# A nanobody against a T9SS sorting domain from Kaistella carnis

An arginine stands on a β-strand of the target, a T9SS type A sorting domain-containing protein from Kaistella carnis, offering a positive charge beside a patch of aromatic and aliphatic side chains. The binder that faces it is a 121-residue nanobody. Every structure and binding outcome described here comes from computation, and none has been measured.

Target sequence: MQITQSVLAVSDSQKSQVSVYPNPTSDFIKIQNVKELQNVRIFDMSGKIVNETSSSHIDVRNLSAGQYILNIYSGNEVISRKFIKK

Starting nanobody: QVQLVESGGGLVQAGGSLRLSCAASGFTFIILEMAWYRQAPGKEREWVAAISTRDGATRYADSVKGRFTISRDNAKNTVYLQMNSLKPEDTAVYYCNVFELSPDWELRHYWGQGTQVTVSA

The two are predicted to dock like this:
């Protein structure tokens, strides 16, 4: 029972060098310092996927202003970041 | 308190099938995605499959496409991995991962303790 407790923090792979810019953004975001990028999902605050791509350069012009969550699938890990669309 | 309980692992011959499950409970806000990872002895952990909770969108690693299927229970918070046409290289500890957006806007990943899958030649 106590063995099943998985209260876990965000991974600190590569000392959190993966970054998303510009933030805030109006037109695009770029993912920097990621190896073997396999996929990217962008979620809105309700949990809906609003974009999915295998590119590190992502056009976000069609997103409404607000906060978004980015999941980056990179080889052996998933890295999560937040960004603001203006 | 967050809990993840994996089950369904075991020993199977090559070409066989297994179905893994992961029951998740204790989450306080929005689960965005549930996923499976695996780690073979002496290797780094690798992503296997993911499913978004709201849209049910699935994604697979190239090494398992066409053989593995991730799915989610309609009652929510339970994720499955149907593994068909298993190969010895699929031998690993399989881990459940849950991605939550917490009420304080923190992005959190939770990991289960894993279930062993062994595929014999």
């Amino acid at each position: 029972m106590q063995i099943t407790q998985s209260v876990l923090a965000v991974s600190d792979s590569q000392k959190s060098q993966v970054s998303v810019y510009p933030n805030p953004t109006s037109d695009f975001i770029k993912i920097q310092n990621v190896k073997e990028l396999q996929n990217v999902r962008i979620f809105d605050m309700s949990g809906k996927i609003v974009n999915e791509t295998s590119s590190s350069h992502i056009d976000v012009r069609n997103l409404s202003a607000g906060q978004y969550i980015l999941n980056i699938y990179s080889g052996n890990e998933v890295i999560s970041r937040k960004f603001i669309k203006k | 308190q967050v809990q993840l309980v994996e089950s369904g692992g075991g020993l199977v011959q090559a070409g066989g099938s297994l179905r893994l499950s992961c029951a998740a409970s204790g989450f306080t806000f929005i689960i965005l995605e549930m996923a499976w990872y695996r780690q073979a002895p002496g290797k780094e952990r690798e992503w296997v499959a993911a499913i978004s909770t709201r849209d049910g969108a699935t994604r697979y690693a190239d090494s398992v496409k066409g053989r593995f299927t991730i799915s989610r229970d309609n009652a929510k918070n339970t994720v499955y991995l149907q593994m068909n046409s298993l190969k010895p290289e699929d031998t690993a500890v399989y881990y459940c991962n849950v991605f939550e957006l917490s009420p304080d806007w923190e992005l959190r990943h939770y990991w289960g303790q894993g279930t062993q899958v062994t595929v014999s030649a």

Residues are numbered sequentially along each chain, without an antibody numbering scheme. In the starting complex, binder E33 in CDR1 forms a salt bridge with that arginine, target R41, and hydrogen bonds with target N71 and Y73. CDR2 lies along the target loop from S46 to I49, while CDR3 covers target M45, I69 and S80. Each trial is compared with the parent sequence, meaning the best design up to that point.

## S52F

Judged against the parent sequence, S52F confers diminished predicted binding. Binder S52, in CDR2, rests against target I49. With phenylalanine there, the complex cannot be modelled with confidence, so no new contacts can be described. The ring may be too bulky for the space. Serine stays.

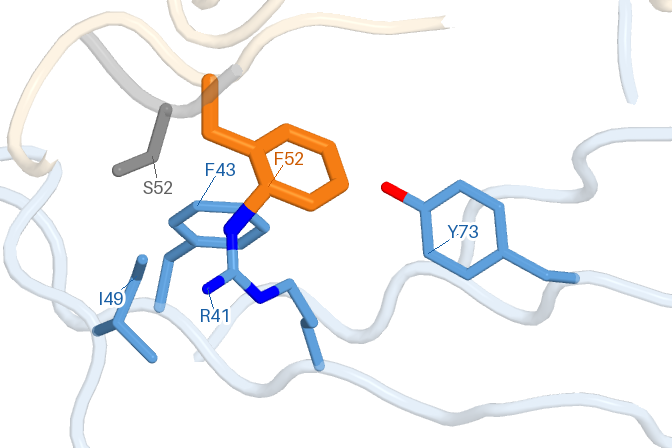
S52F beside target R41, F43, I49 and Y73, with the old side chain in gray, the new one in orange and target residues in blue. These views use one predicted model apiece and draw its polar contacts as dashes; some don't hold up in repeat predictions, and the text doesn't count them.

## T53G

The replacement is T53G, and predicted affinity improves. Neither threonine nor glycine at this CDR2 position makes a lasting contact with the target, but the backbone of binder T58 gains a hydrogen bond to target R41. Glycine permits backbone angles that threonine disfavors, which may let the loop settle closer. T53G joins the parent sequence.

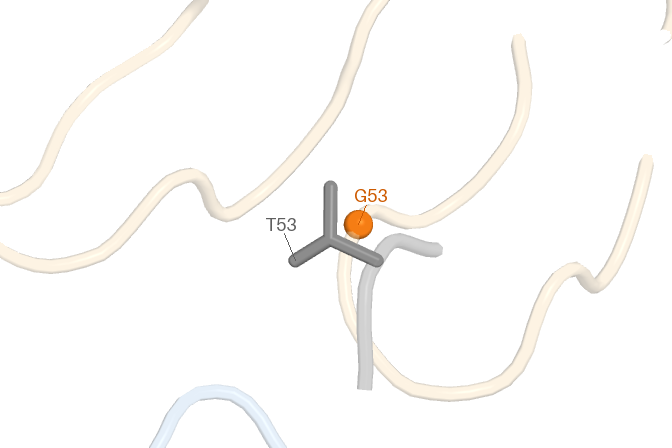
T53G, with no target residue near enough to be drawn.

## F99L

F99L probably leaves the binder holding the target much more tightly, as modelled. In CDR3, F99 lies against target I69, N71 and S80, whereas leucine only grazes N71 and S80. Binder L107 also loses touch with target K82. The contacts do not explain the gain, although a smaller side chain might relieve crowding. F99L is carried forward.

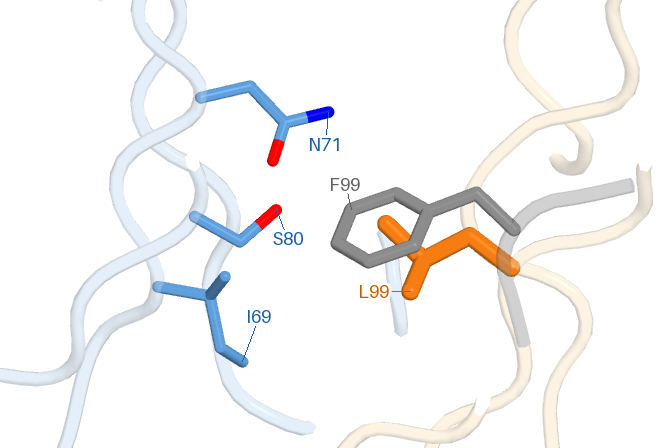
F99L with target I69, N71 and S80.

## D55E

Relative to the parent sequence, D55E confers better predicted binding. Both acids at this CDR2 position lie against target K48 and I49 and hydrogen bond to the I49 backbone. Since the partners are unchanged, any explanation is tentative: the extra methylene may let the carboxylate reach the backbone with less strain. D55E is retained.

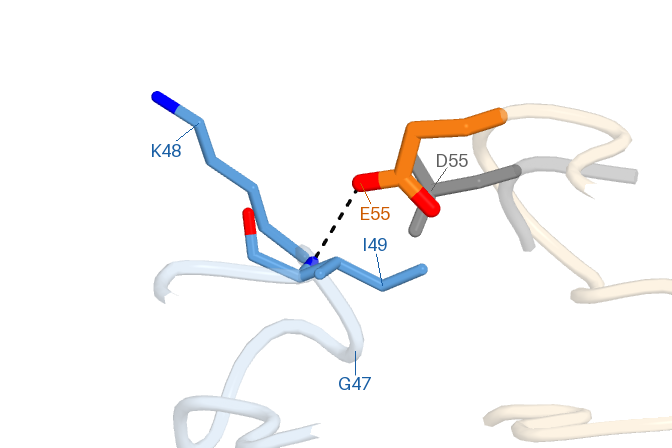
D55E with target G47, K48 and I49.

## E55G

With E55G, predicted affinity falls sharply. Glycine gives up the contacts that binder E55 makes with target K48 and I49, including the hydrogen bond, and the nanobody changes position. The acidic side chain appears to tether CDR2 to this target loop. Glutamate stays.

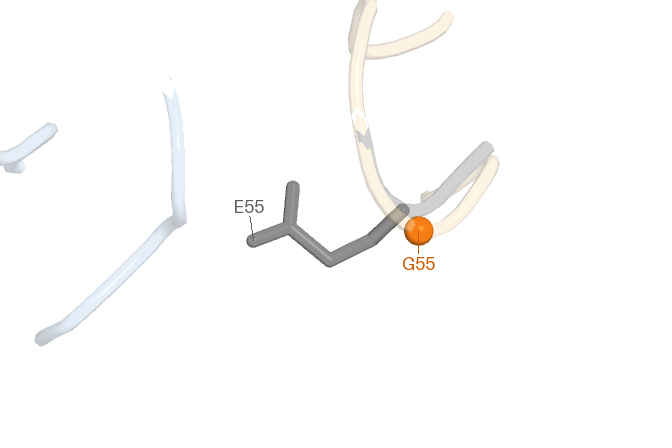
E55G, with the old binder laid onto the new pose and no target residue close enough to show.

## E55K

E55K is expected to leave the binder holding the target far less tightly. Lysine keeps none of glutamate's contacts, and the complex rearranges. Binder R54 parts from target K48, binder R59 parts from target Y73, and framework W47 loses its main-chain hydrogen bond with target N76.

Length alone is evidently insufficient. Lysine cannot accept a hydrogen bond from a backbone amide, and its charge is likely unwelcome near K48. The parent sequence is unchanged.

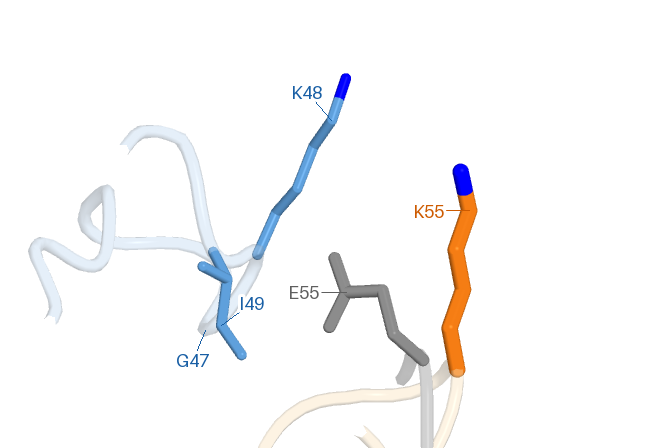
E55K with target G47, K48 and I49.

## L107V

Against the parent sequence, L107V confers greatly diminished predicted binding. In CDR3, L107 rests on target I69. Valine touches both I69 and S80, but the nanobody sits differently, losing the hydrogen bonds from binder E33 to target N71 and from binder W47 to target N76, as well as the contact of binder R59 with target Y73. The shorter, β-branched residue may reach the sheet only at the expense of the fit elsewhere. Leucine stays.

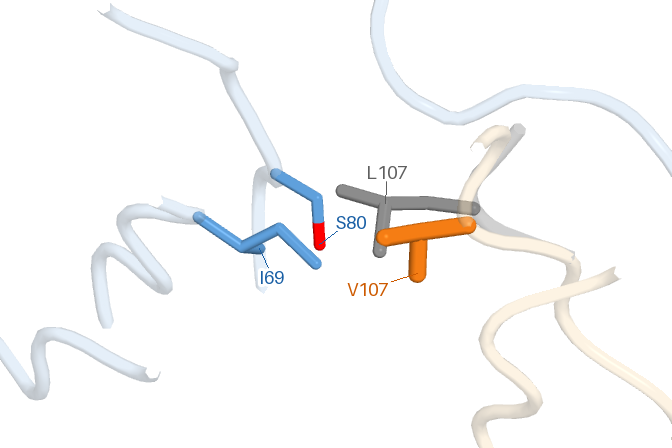
L107V with target I69 and S80, the old binder laid onto the new pose.

## R54F

The replacement is R54F, and predicted affinity is much worse. Binder R54, in CDR2, hydrogen bonds to target S46 and runs along G47 and K48. Phenylalanine keeps only the K48 contact. A rigid ring with no hydrogen-bond donor seems a poor match for this polar turn, and it is not adopted.

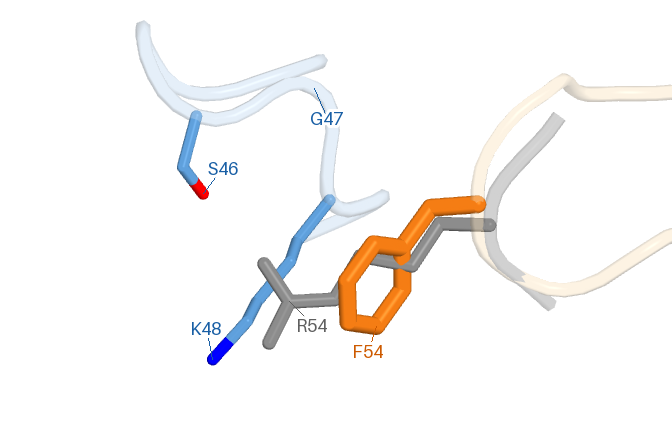
R54F with target S46, G47 and K48.

## S52V

S52V probably leaves the binder much more weakly bound, according to the prediction. Where serine touches target I49, valine also reaches R41 and F43, and the nanobody is displaced. Binder R54 gains a main-chain hydrogen bond with target G47, and binder H109 meets target V78. However, binder I30, L32 and E46 lose target S46, F43 and N76 respectively, and binder R59 comes near the like charge of target R41.

Even a modest increase in bulk seems to wedge the interface out of register. Serine stays.

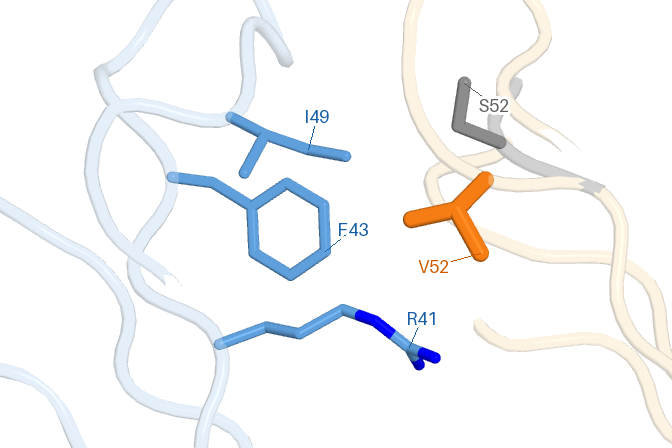
S52V with target R41, F43 and I49, the old binder laid onto the new pose.

## I30H

Compared with the parent sequence, I30H confers weaker predicted binding. In CDR1, I30 leans on target S46. Histidine keeps that contact and adds a hydrogen bond to the S46 backbone, while binder E106 loses its salt bridge with target K82. The new bond may not repay the cost of fitting a larger, polar ring here. The replacement is set aside.

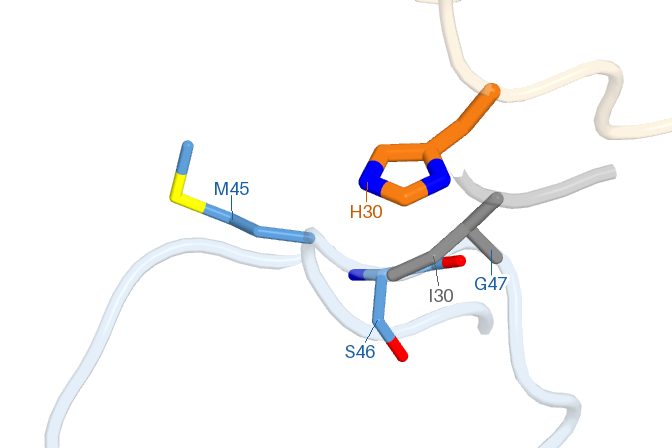
I30H with target M45, S46 and G47.

## R54D

With R54D, predicted affinity drops steeply. Aspartate touches target K48 but loses arginine's hold on S46 and G47. Its neighbor, binder E55, also lets go of target K48 and I49. An acid might look attractive beside a lysine, yet both aspartate and phenylalanine lack arginine's long reach and hydrogen-bond donors, which probably matter more. Arginine stays.

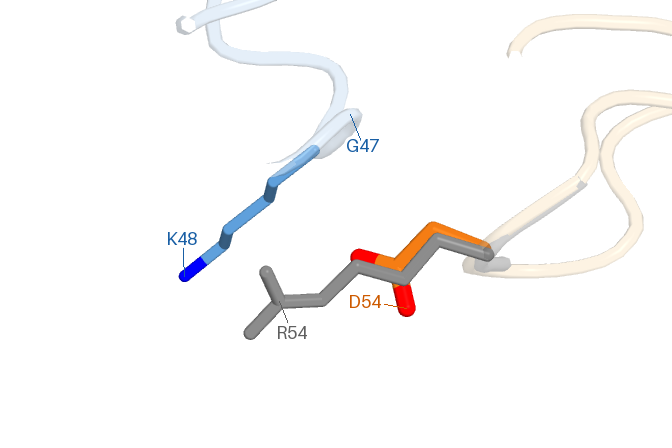
R54D with target G47 and K48, the old binder laid onto the new pose.

## E33V

E33V is predicted to leave the binder far less tightly bound. Binder E33 pairs with target R41, hydrogen bonds to N71 and Y73, and lies against the Y73 side chain. Valine can supply none of the polar interactions, and no reliable arrangement of the complex emerges. The glutamate appears to be an anchor, and it stays.

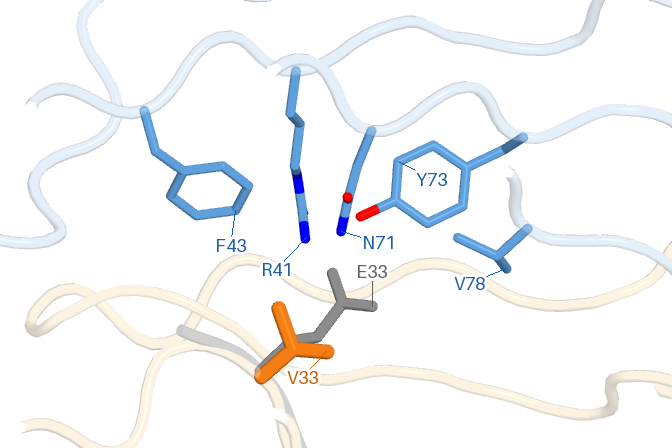
E33V with target R41, F43, N71, Y73 and V78, the variant laid onto the earlier design's pose.

## E106D

Judged against the parent sequence, E106D confers essentially no change in predicted binding. In CDR3, E106 forms a salt bridge with target K82, which the shorter aspartate only brushes. This ion pair seems to contribute little, as is common when water competes for both charges. The parent sequence keeps glutamate.

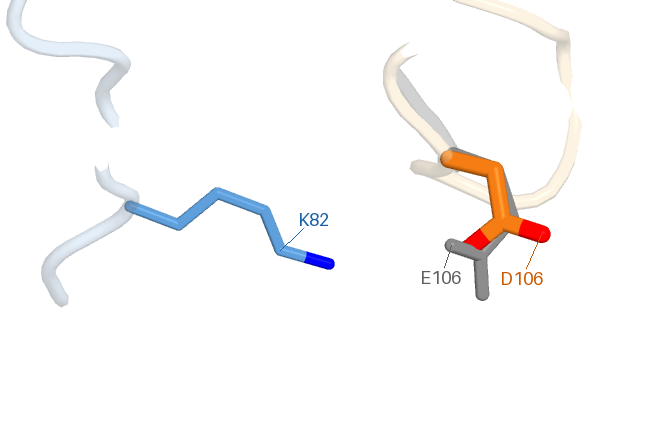
E106D with target K82, the old binder laid onto the new pose.

## W105L

The replacement is W105L, and predicted affinity declines. Like tryptophan, leucine at this CDR3 position touches target M45 and hydrogen bonds through its backbone to target K82. The partners alone do not account for the loss, but the broad indole probably covers more surface. Tryptophan stays.

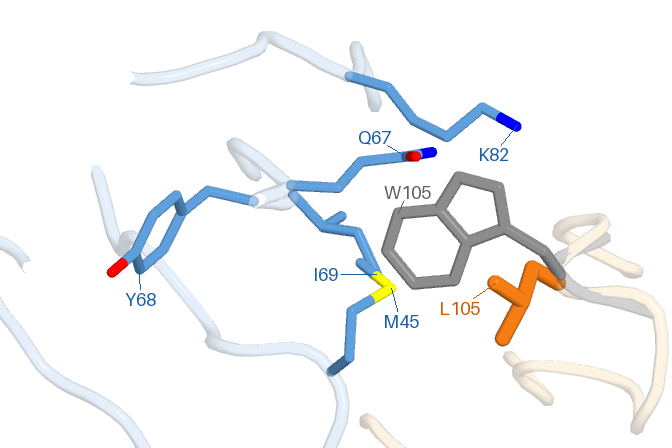
W105L with target M45, Q67, Y68, I69 and K82.

## S52Q

S52Q probably leaves the binder holding the target much less tightly in the model. Glutamine keeps serine's contact with target I49, reaches F43 and hydrogen bonds to the G47 backbone. The nanobody moves, however: binder E55 loses target K48 and I49, and binder R59 again approaches the positive charge of target R41.

Aromatic, aliphatic and polar replacements all fare worse than serine, which points to size as the constraint. The parent sequence stands.

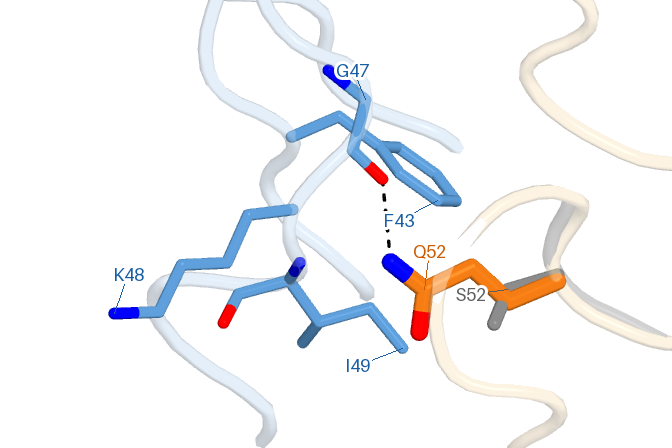
S52Q with target F43, G47, K48 and I49, the old binder laid onto the new pose.

## I30V

Relative to the parent sequence, I30V confers improved predicted binding. Valine keeps isoleucine's contact with target S46. Farther away, binder W105 gains contact with target K82, F83 and I84, while the salt bridge from binder E106 to target K82 disappears. Trimming CDR1 may let the tryptophan seat more fully. Because the same salt bridge is lost with I30H, its loss is unlikely to decide either outcome. I30V is carried forward.

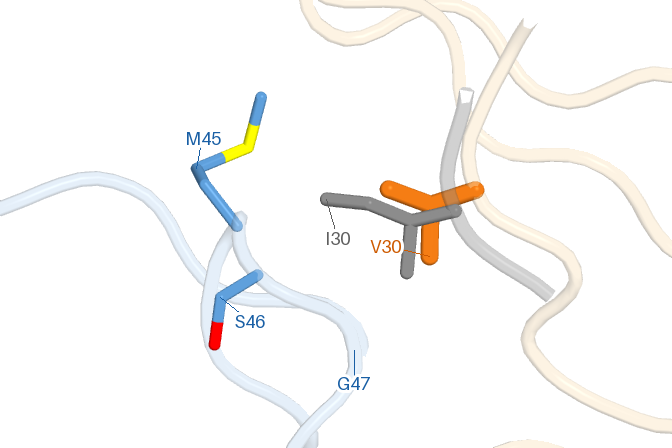
I30V with target M45, S46 and G47.

## H109T

With H109T, predicted affinity worsens. Neither residue at this CDR3 position touches the target consistently, so the contacts offer no explanation. Histidine may help shape the loop, and it stays.

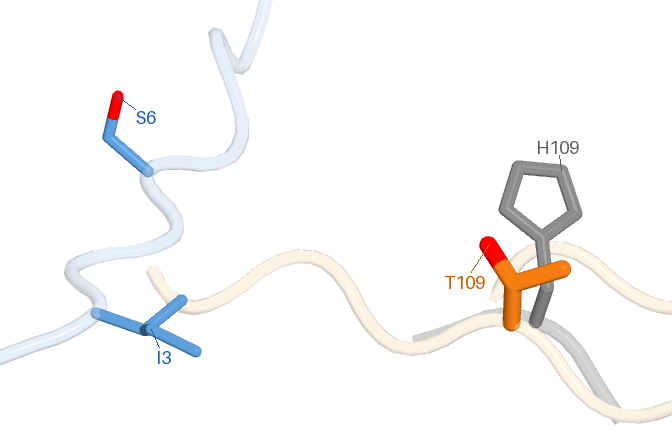
H109T with target I3 and S6.

## P103V

P103V is expected to leave the binder less tightly bound. In CDR3, P103 just grazes target M45, and valine makes no lasting contact. Binder W105 loses target F83 and I84, and binder L32 loses target G47. Proline's restricted backbone plausibly holds the turn that presents W105, so it is kept.

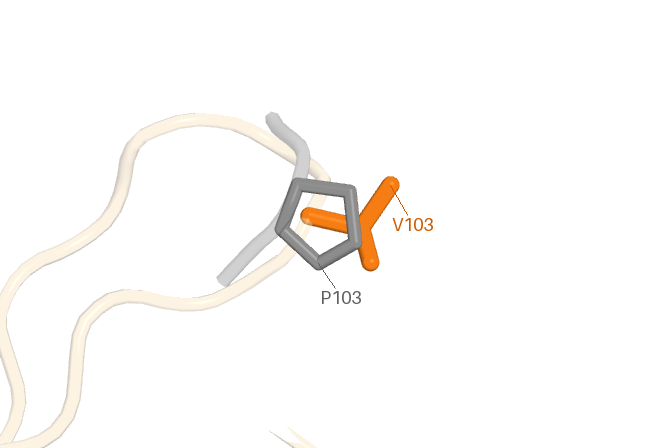
P103V, with the old binder laid onto the new pose and no target residue within drawing range.

## The resulting design

The best design carries I30V/T53G/D55E/F99L. It is predicted to bind far better than the starting nanobody, and its interface is modelled with confidence.

Final sequence: QVQLVESGGGLVQAGGSLRLSCAASGFTFVILEMAWYRQAPGKEREWVAAISGREGATRYADSVKGRFTISRDNAKNTVYLQMNSLKPEDTAVYYCNVLELSPDWELRHYWGQGTQVTVSA

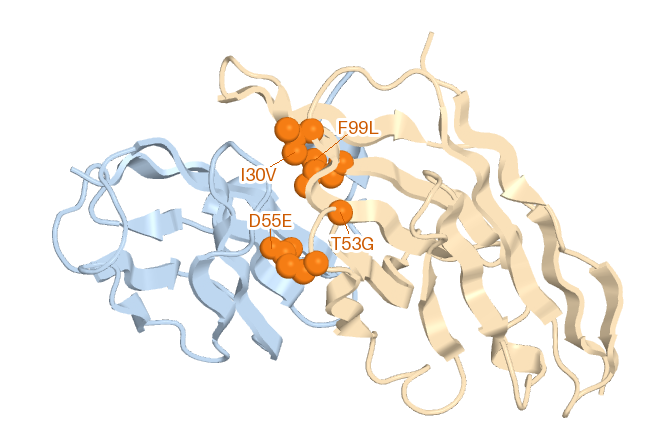
The whole final complex, with the target in pale blue, the binder in pale orange and the side chains that differ from the start as orange spheres.

## What this target wants from a binder

The predictions favor a polar anchor on the target's sheet: glutamate at binder position 33, paired with target R41 and hydrogen bonded to Y73. Along the target loop from S46 to I49, they favor arginine at binder position 54 and an acid, preferably glutamate, at 55. These sit beside a small serine at 52 and a flexible glycine at 53, with the backbone of binder A57 and T58 also engaging target R41.

The nonpolar surface around target F43, M45 and I69 is covered by binder L32, L101, W105 and L107, while framework W47 meets target Y73, E77 and V78. The predictions prefer tryptophan at 105 and leucine at 107, but the smaller leucine at 99 and valine at 30. They also favor keeping binder P103 and H109, despite little direct contact.

The changes to avoid are added bulk at 52, loss of the acid at 33 or 55, and loss of arginine at 54. The salt bridge to target K82 appears dispensable, and a new hydrogen bond or contact brings no predicted benefit here when it displaces the rest of the interface.